The starting design is a nanobody modelled against a group-specific protein from the Bacillus cereus group. All structures and effects on binding described here are computed, not measured at the bench.

Target: MAIIVFDPKEIETASNFTLVFTADGNSTKFSINKSFKELMEKEHLYHILPKYDDEAEILTLTLNKDKGIEFRNKAGEPKHQINATEVFNAMCSIMHIEHGNKLTFQRNENEFSCYVQKRVKK

Starting nanobody: QVQLVESGGGLVQAGGSLRLSCVVSGSDISDNVVGWYRQAPGKQRELVAAILPSGSTRYVDSVKGRFTISKDNAKKTVYLQMNSLKPEDTADYFCNLLHMDGNPRLVWGQGTQVTVSS

Computed backbone of the complex, before any changes:
């Protein structure tokens, strides 16, 4: 039996940056949390560029000014969800992400990384 | 403009084999995820197989061991070898390409029909 020791209470009590592929009826949304939204407003960077390294199984989100998914409406107001059901379902299938599962990212400046493996319940 | 053109569909008896091809124009395929989806009447389009830039593959469970996806980057062509076909494989088969450079988007072909008779 392999023993994996970590303290989940200490991991998740402060500023977490998370993504959920939220299923809502027949639609799938790219849902980011308040921490992402607040950082976007502070830095005036409203785009997230996702990249998936399929060899390393790492999803990287880069916060930036002009590339990737835009989290602003026409009035310039921040958003926390983007709806593009077919493309996000394809991303989930490719990356083995189950809808509703919370992905928590490790931050390095404006780059956010998450190991994306199918979780095995233990 | 990226275009995908499927071919190789048709009528085949159960237990038979069929090879689908998809030619991509207007883009390279080496750095993109390319794959095959299928849609039976009255059902949602479902992933069948995908091949990733590293050469890693994805398959829906119902086709594992029977279907093989491959690609030729130089010819910008994606293949789906379908063996041991069953009537439940009957569907319209669509090639696609998932771009993640810029806004994530899917590009679809027009589809090619596969009909498996008993």
């Amino acid at each position: 039996m392999a023993i994996i020791v970590f303290d989940p209470k200490e991991i998740e009590t402060a500023s977490n940056f998370t993504l959920v592929f939220t299923a809502d009826g027949n639609s799938t949304k790219f849902s980011i949390n308040k921490s992402f939204k607040e950082l976007m407003e502070k830095e005036h960077l409203y785009h997230i560029l996702p990249k998936y390294d399929d060899e390393a199984e790492i999803l990287t989100l880069t916060l930036n000014k002009d590339k990737g998914i835009e989290f602003r409406n026409k009035a310039g107001e921040p958003k926390h969800q983007i709806n593009a059901t077919e493309v996000f379902n394809a991303m989930c299938s490719i990356m083995h992400i189950e809808h509703g599962n919370k992905l928590t990212f490790q931050r390095n400046e404006n780059e956010f990384s998450c190991y994306v493996q199918k979780r095995v319940k233990k | 403009q990226v275009q995908l053109v499927e071919s190789g569909g048709g009528l085949v008896q159960a237990g038979g084999s069929l090879r689908l091809s998809c030619v991509v124009s207007g883009s390279d395929i080496s750095d993109n995820v390319v794959g095959w989806y299928r849609q039976a009447p009255g059902k949602q389009r479902e992933l069948v197989a995908a091949i990733l830039p590293s050469g890693s593959t994805r398959y829906v469970d119902s086709v594992k061991g029977r279907f093989t996806i491959s690609k030729d980057n130089a010819k910008k062509t994606v293949y789906l070898q379908m063996n041991s076909l069953k009537p439940e494989d009957t569907a319209d088969y669509f090639c696609n390409l998932l771009h993640m450079d810029g806004n994530p988007r899917l590009v679809w072909g027009q589809g090619t029909q596969v009909t498996v008779s008993s």

Numbering is sequential along each chain rather than by an antibody scheme, and residues belong to the nanobody unless labelled as the target's.

In CDR3, Met100 touches target Pro50 and Met91, Asn103 and Pro104 lie against the target loop at Gly68 and Ile69, and Leu106 rests on a target helix at Glu86, Val87 and Ala90. Val33 of CDR1 and Leu52 and Arg58 of CDR2 surround target Ile94, while Ser54 hydrogen-bonds to target Asp54. Framework Arg45 forms a salt bridge with target Glu86. Each variant is compared with the reference, the best design so far.

## Variant 1: positions 59 and 100

Tyr59 to Ile changes a CDR2 residue with no lasting target contact, and Met100 to Phe changes the one against target Pro50 and Met91. The pair is predicted to improve binding and becomes the reference.

Phe100 keeps those partners, adds target Gly68, Ile69 and Val87, and forms a backbone hydrogen bond with that isoleucine. Asp101 and Gly102 gain hydrogen bonds to the same target loop. The ring probably fills this nonpolar site better, though Ile59, which stays out of contact, may also contribute.

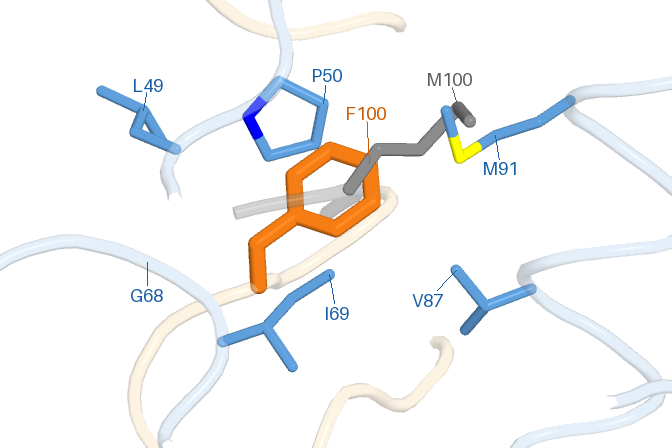
Met100 to Phe near target Pro50, Ile69, Val87 and Met91, with the old side chain gray, the new one orange and target residues blue. Here and below, any dashes link polar atoms that lie close in one sampled model; the text counts only contacts that most of the models share.

## Variant 2: positions 101 and 102

Asp101 to Gln and Gly102 to Tyr alter CDR3 residues that hydrogen-bond to the backbone of target Gly68 and, for Gly102, Glu70. The modelled interaction gets much weaker.

Gln101 finds no steady partner, Tyr102 only grazes the target, and Phe100 loses target Ile69 and Val87. The loop seems to sit less snugly, and either mutation could be responsible.

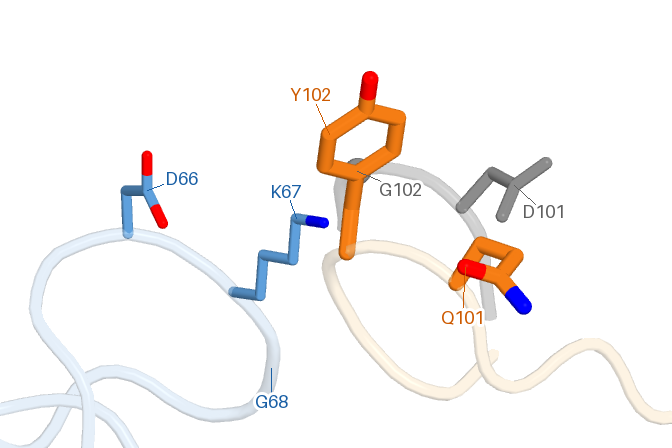
Asp101 to Gln and Gly102 to Tyr beside target Asp66, Lys67 and Gly68.

## Variant 3: positions 31 and 54

Asp31 to Glu lengthens a CDR1 side chain salt-bridged to target Lys51, and Ser54 to Thr adds a methyl group beside the hydrogen bond to target Asp54. The predicted effect is negative.

Both interactions disappear, and Thr54 merely brushes target Tyr52. Keeping a charge or a hydroxyl need not keep a contact, presumably because reach and shape also matter.

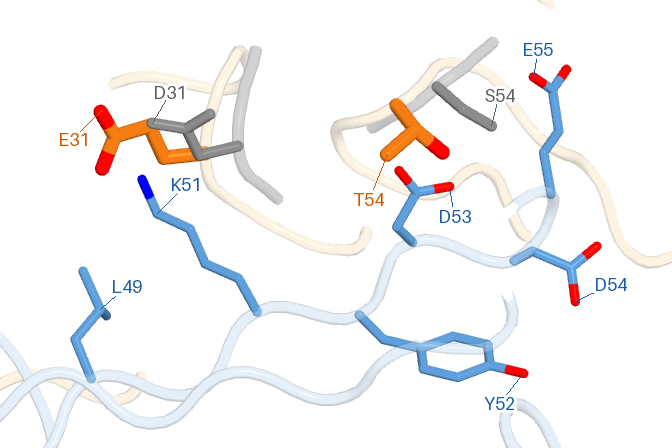
Asp31 to Glu and Ser54 to Thr near target Lys51, Tyr52 and Asp54.

## Variant 4: positions 100 and 104

Phe100 to Tyr adds a hydroxyl to the ring among target Pro50, Ile69, Val87 and Met91. Pro104 to Glu replaces a residue now nestled against target Ile69, Ile82, Ala84, Val87 and Phe88. Predicted affinity decreases sharply.

No reliable complex emerges, so new contacts cannot be read. Both mutations bring polar groups into nonpolar surroundings, where shedding water is probably costly.

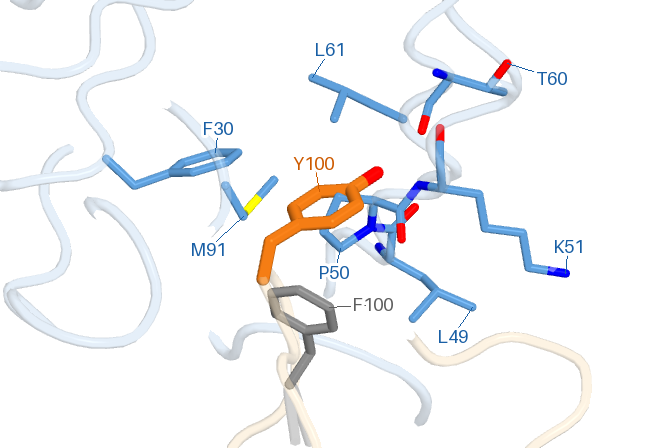
Phe100 to Tyr, overlaid on the reference pose, near target Leu49, Pro50 and Met91.

## Variant 5: positions 31 and 106

Asp31 to Tyr removes the charge facing target Lys51, while Leu106 to Phe enlarges a CDR3 residue on target Glu86 and Val87. This is expected to hurt badly.

The nanobody's placement becomes uncertain. The missing charge, crowding against the helix, or both could be the cause.

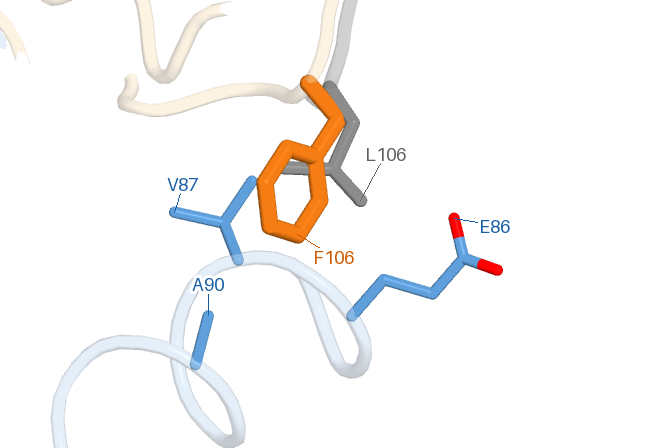
Leu106 to Phe, overlaid on the reference pose, beside target Glu86, Val87 and Ala90.

## Variant 6: positions 56 and 100

Ser56 to Pro removes a CDR2 hydroxyl that bonds to target Asp54, and Phe100 to Tyr again alters the ring against target Pro50 and Met91. The combination is predicted to impair binding severely.

There is no dependable pose. Tyr100 is shared with variant 4, which casts suspicion on it, but proline could also distort CDR2.

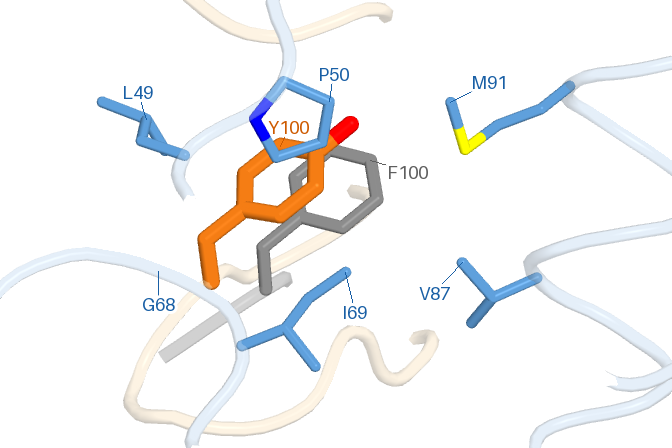
Phe100 to Tyr, overlaid on the reference pose, among target Pro50, Ile69, Val87 and Met91.

## Variant 7: positions 58 and 98

Arg58 to Gly deletes a side chain hydrogen-bonded to target His96 and the backbone of target Ile94. Leu98 to Thr shortens a CDR3 residue lying on target Val87 and Ala90. The predicted effect is strongly negative.

The model cannot settle on a binding arrangement, plausibly because the nanobody gives up two holds on the helix at once.

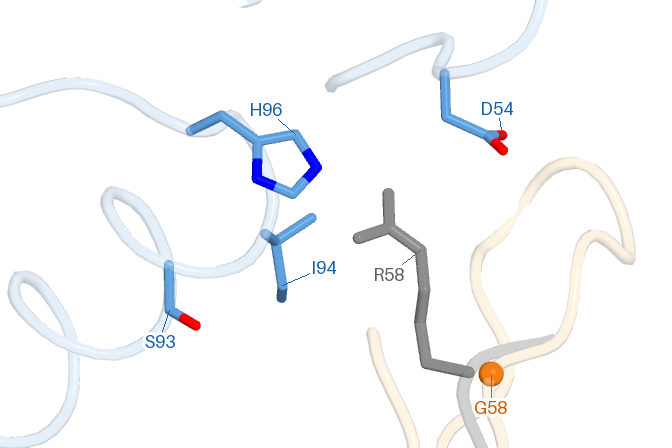
Arg58 to Gly, overlaid on the reference pose, near target Ser93, Ile94 and His96.

## Variant 8: positions 56 and 98

Ser56 to Trp puts a large ring where a hydroxyl meets target Asp54, and Leu98 to Arg brings a charge to target Val87 and Ala90. Predicted affinity decreases steeply.

No trustworthy structure results. Tryptophan may not fit, and arginine is a poor chemical match for a nonpolar helix face.

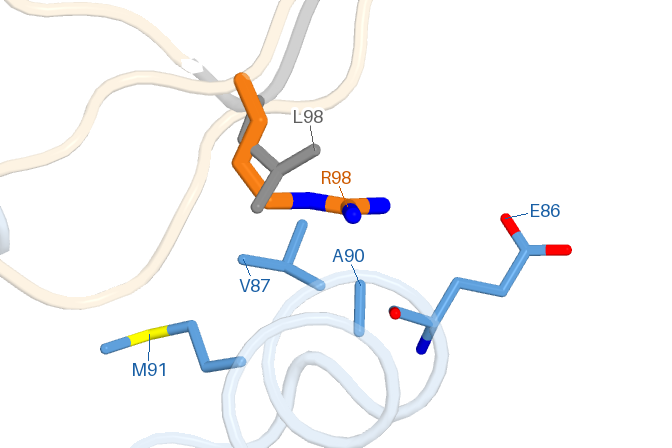
Leu98 to Arg, overlaid on the reference pose, against target Val87, Ala90 and Met91.

## Variant 9: positions 56 and 104

Ser56 to Glu replaces the hydrogen-bond partner of target Asp54, and Pro104 to Gly removes the ring against target Ile69, Ile82 and Phe88. The modelled interaction gets far weaker.

The docking is unresolved. Glutamate may repel the target aspartate, while glycine offers neither packing nor rigidity.

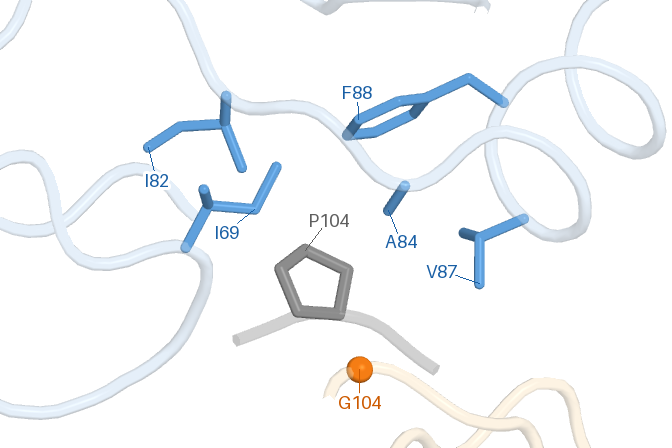
Pro104 to Gly, overlaid on the reference pose, near target Ile69, Ile82, Val87 and Phe88.

## Variant 10: positions 54 and 104

Ser54 to Tyr enlarges another partner of target Asp54, and Pro104 to Ala trims the residue in the hydrophobic patch around target Phe88. These mutations are expected to hurt considerably.

Tyr54 lies against target Lys51, and Ala104 retains only target Val87. Phe100 and Leu98 also lose contacts, though Ala50 and Leu106 gain some. An underfilled patch is a likely cause, but Tyr54 may share the blame.

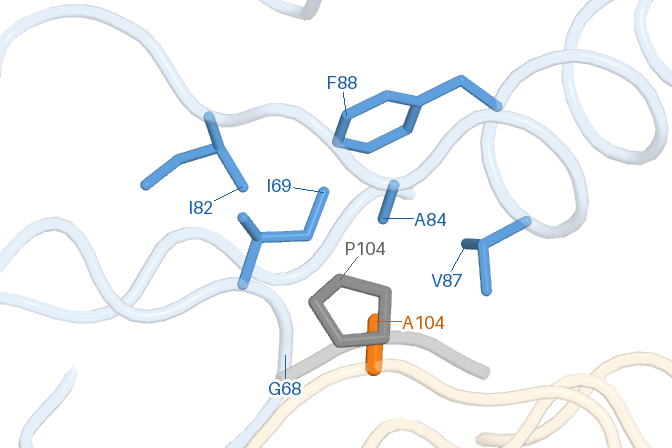
Pro104 to Ala near target Ile69, Ile82, Val87 and Phe88.

## Variant 11: positions 100 and 105

Phe100 to Ser removes the ring between target Pro50 and Val87, and Arg105 to Met changes a CDR3 residue that only skims that valine. The predicted effect is negative and large.

The complex is too uncertain to inspect. Serine is the likelier culprit, since it would leave a nonpolar site mostly empty.

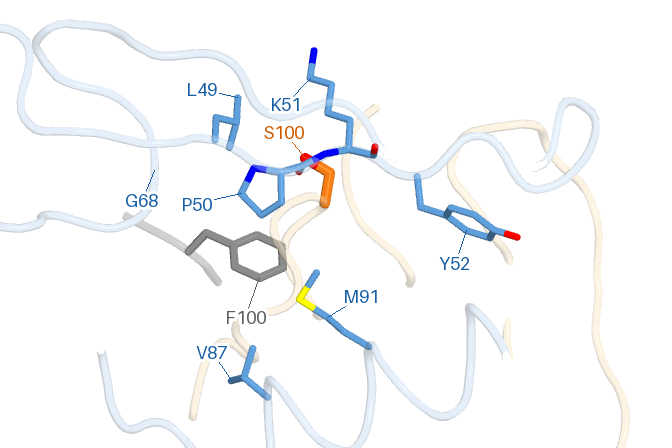
Phe100 to Ser, overlaid on the reference pose, near target Pro50, Val87 and Met91.

## Variant 12: position 54

Ser54 to Gly, made alone, removes the side chain that hydrogen-bonds to target Asp54. Predicted affinity increases, and this variant becomes the reference.

Gly54 has no steady target contact, but Asp31 gains target Leu49, and both Ala50 and framework Leu47 reach target Ile94. Glycine may let the CDR2 turn relax so that other residues pack better. The lost hydrogen bond appears dispensable.

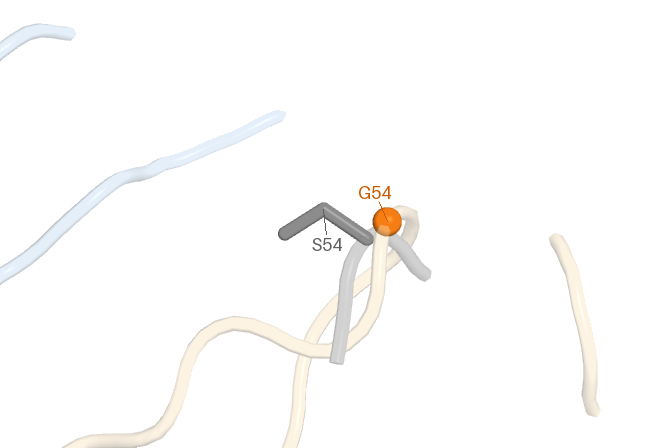
Ser54 to Gly, with no target residue close enough to be drawn.

## Variant 13: positions 52 and 56

Leu52 to Trp enlarges a residue against target Tyr52 and Ile94. Ser56 to Tyr replaces one now hydrogen-bonded to the target backbone at Tyr52 and Asp54. Together they are predicted to impair binding greatly.

No convincing pose is found, perhaps because CDR2 lies too close to the target for these larger rings.

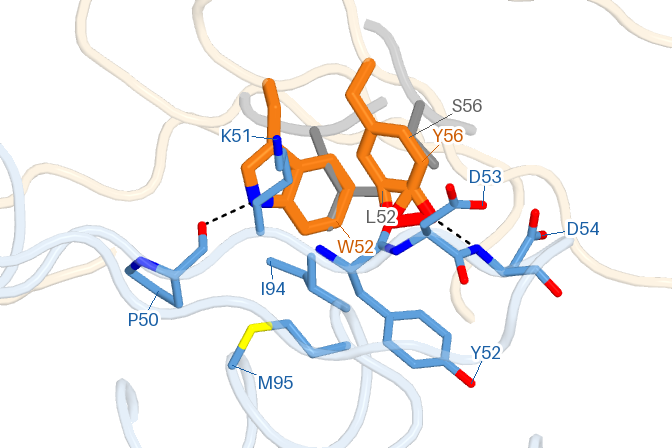
Leu52 to Trp and Ser56 to Tyr near target Tyr52, Asp54 and Ile94.

## Variant 14: position 31

Asp31 to Glu is now tried alone. In this reference, the aspartate touches target Leu49 and forms its salt bridge with target Lys67. The modelled interaction gets weaker.

Glu31 keeps the leucine contact but loses the salt bridge. Together with variant 3, this suggests that the shorter acid positions its charge better.

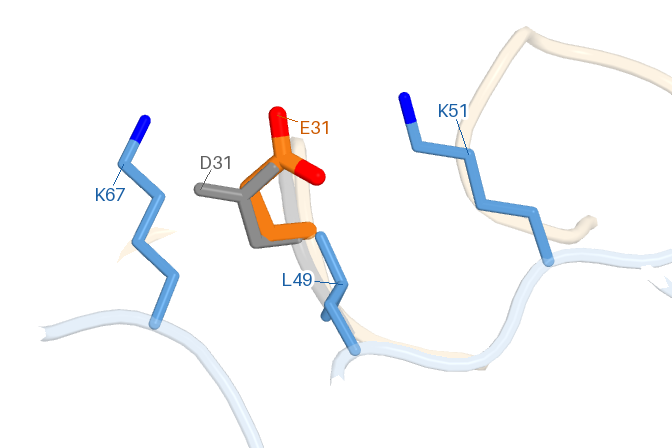
Asp31 to Glu near target Leu49, Lys51 and Lys67.

## Variant 15: positions 100 and 104

Phe100 to Leu and Pro104 to Leu replace the rings that share target Ile69 and Val87 with branched hydrophobic chains. A large decrease in affinity is predicted.

The nanobody has no well-defined placement. Nonpolar character alone seems insufficient, so shape probably matters at one or both positions.

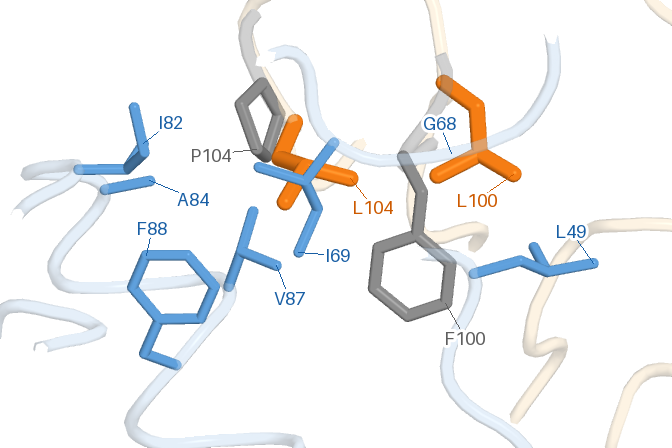
Phe100 to Leu and Pro104 to Leu, overlaid on the reference pose, near target Ile69, Val87 and Phe88.

## Variant 16: position 104

Pro104 to Gly, on its own, removes the ring touching target Ile69, Ile82, Ala84, Val87 and Phe88. It is expected to hurt severely.

This single mutation is enough to leave the pose unreliable. Proline probably both fills the patch and braces CDR3, a combination that glutamate, alanine and leucine also lack.

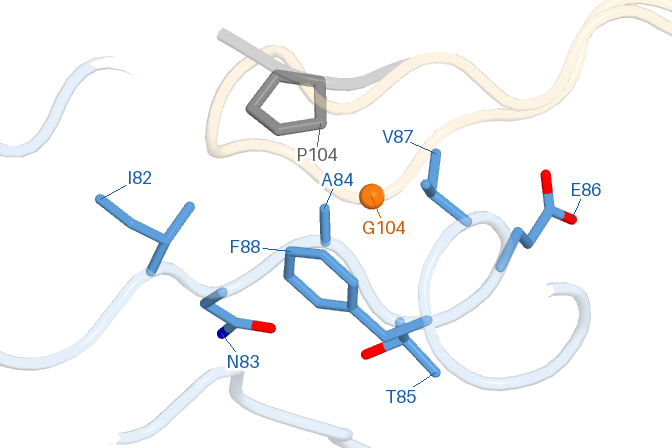
Pro104 to Gly, overlaid on the reference pose, near target Ile82, Ala84, Val87 and Phe88.

## Variant 17: positions 99 and 102

His99 to Ile changes a CDR3 residue without a stable target contact. Gly102 to Trp adds a large side chain where the backbone bonds to target Gly68 and Glu70. The predicted effect is positive, and the variant becomes the reference.

Trp102 packs against target Glu70, Asp101 takes over the backbone bond to that residue, and Pro53 gains target Leu49. The hydrogen bonds to target Gly68 and Ile69 are lost. The new packing may compensate, or Ile99 may shape the loop without touching the target. Position 102 can evidently accept bulk, so size alone is unlikely to explain variant 2.

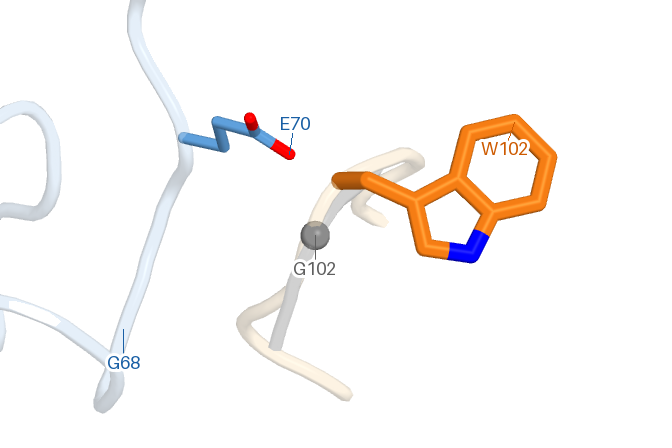
Gly102 to Trp beside target Gly68 and Glu70.

## What the predictions favor

Variant 17 is the best design overall, with a confidently modelled interface and much stronger predicted binding than the start. It carries Ser54 to Gly, Tyr59 to Ile, His99 to Ile, Met100 to Phe and Gly102 to Trp.

Final nanobody: QVQLVESGGGLVQAGGSLRLSCVVSGSDISDNVVGWYRQAPGKQRELVAAILPGGSTRIVDSVKGRFTISKDNAKKTVYLQMNSLKPEDTADYFCNLLIFDWNPRLVWGQGTQVTVSS

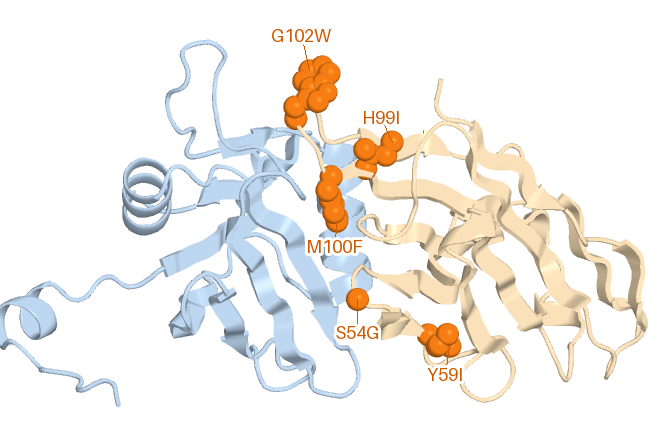
The final complex, with the target pale blue, the nanobody pale orange and side chains that differ from the start as orange spheres.

The predictions favor a closely fitted hydrophobic CDR3, with phenylalanine at 100 among target Pro50, Ile69, Val87 and Met91, and proline at 104 against target Ile82 and Phe88. Leucines at 98 and 106 cover the target helix, while Asp101 and Trp102 meet target Glu70. Elsewhere, they favor a short acid at 31 near the target lysines and glycine at 54, and they support keeping a small hydroxyl at 56 and Leu52 and Arg58 around target Ile94.

They argue against polar or undersized residues in the hydrophobic center, extra bulk in CDR2, replacing Pro104 and lengthening Asp31. The evidence is most direct at positions 31, 54 and 104, which were mutated alone, and the other preferences are inferred from paired mutations.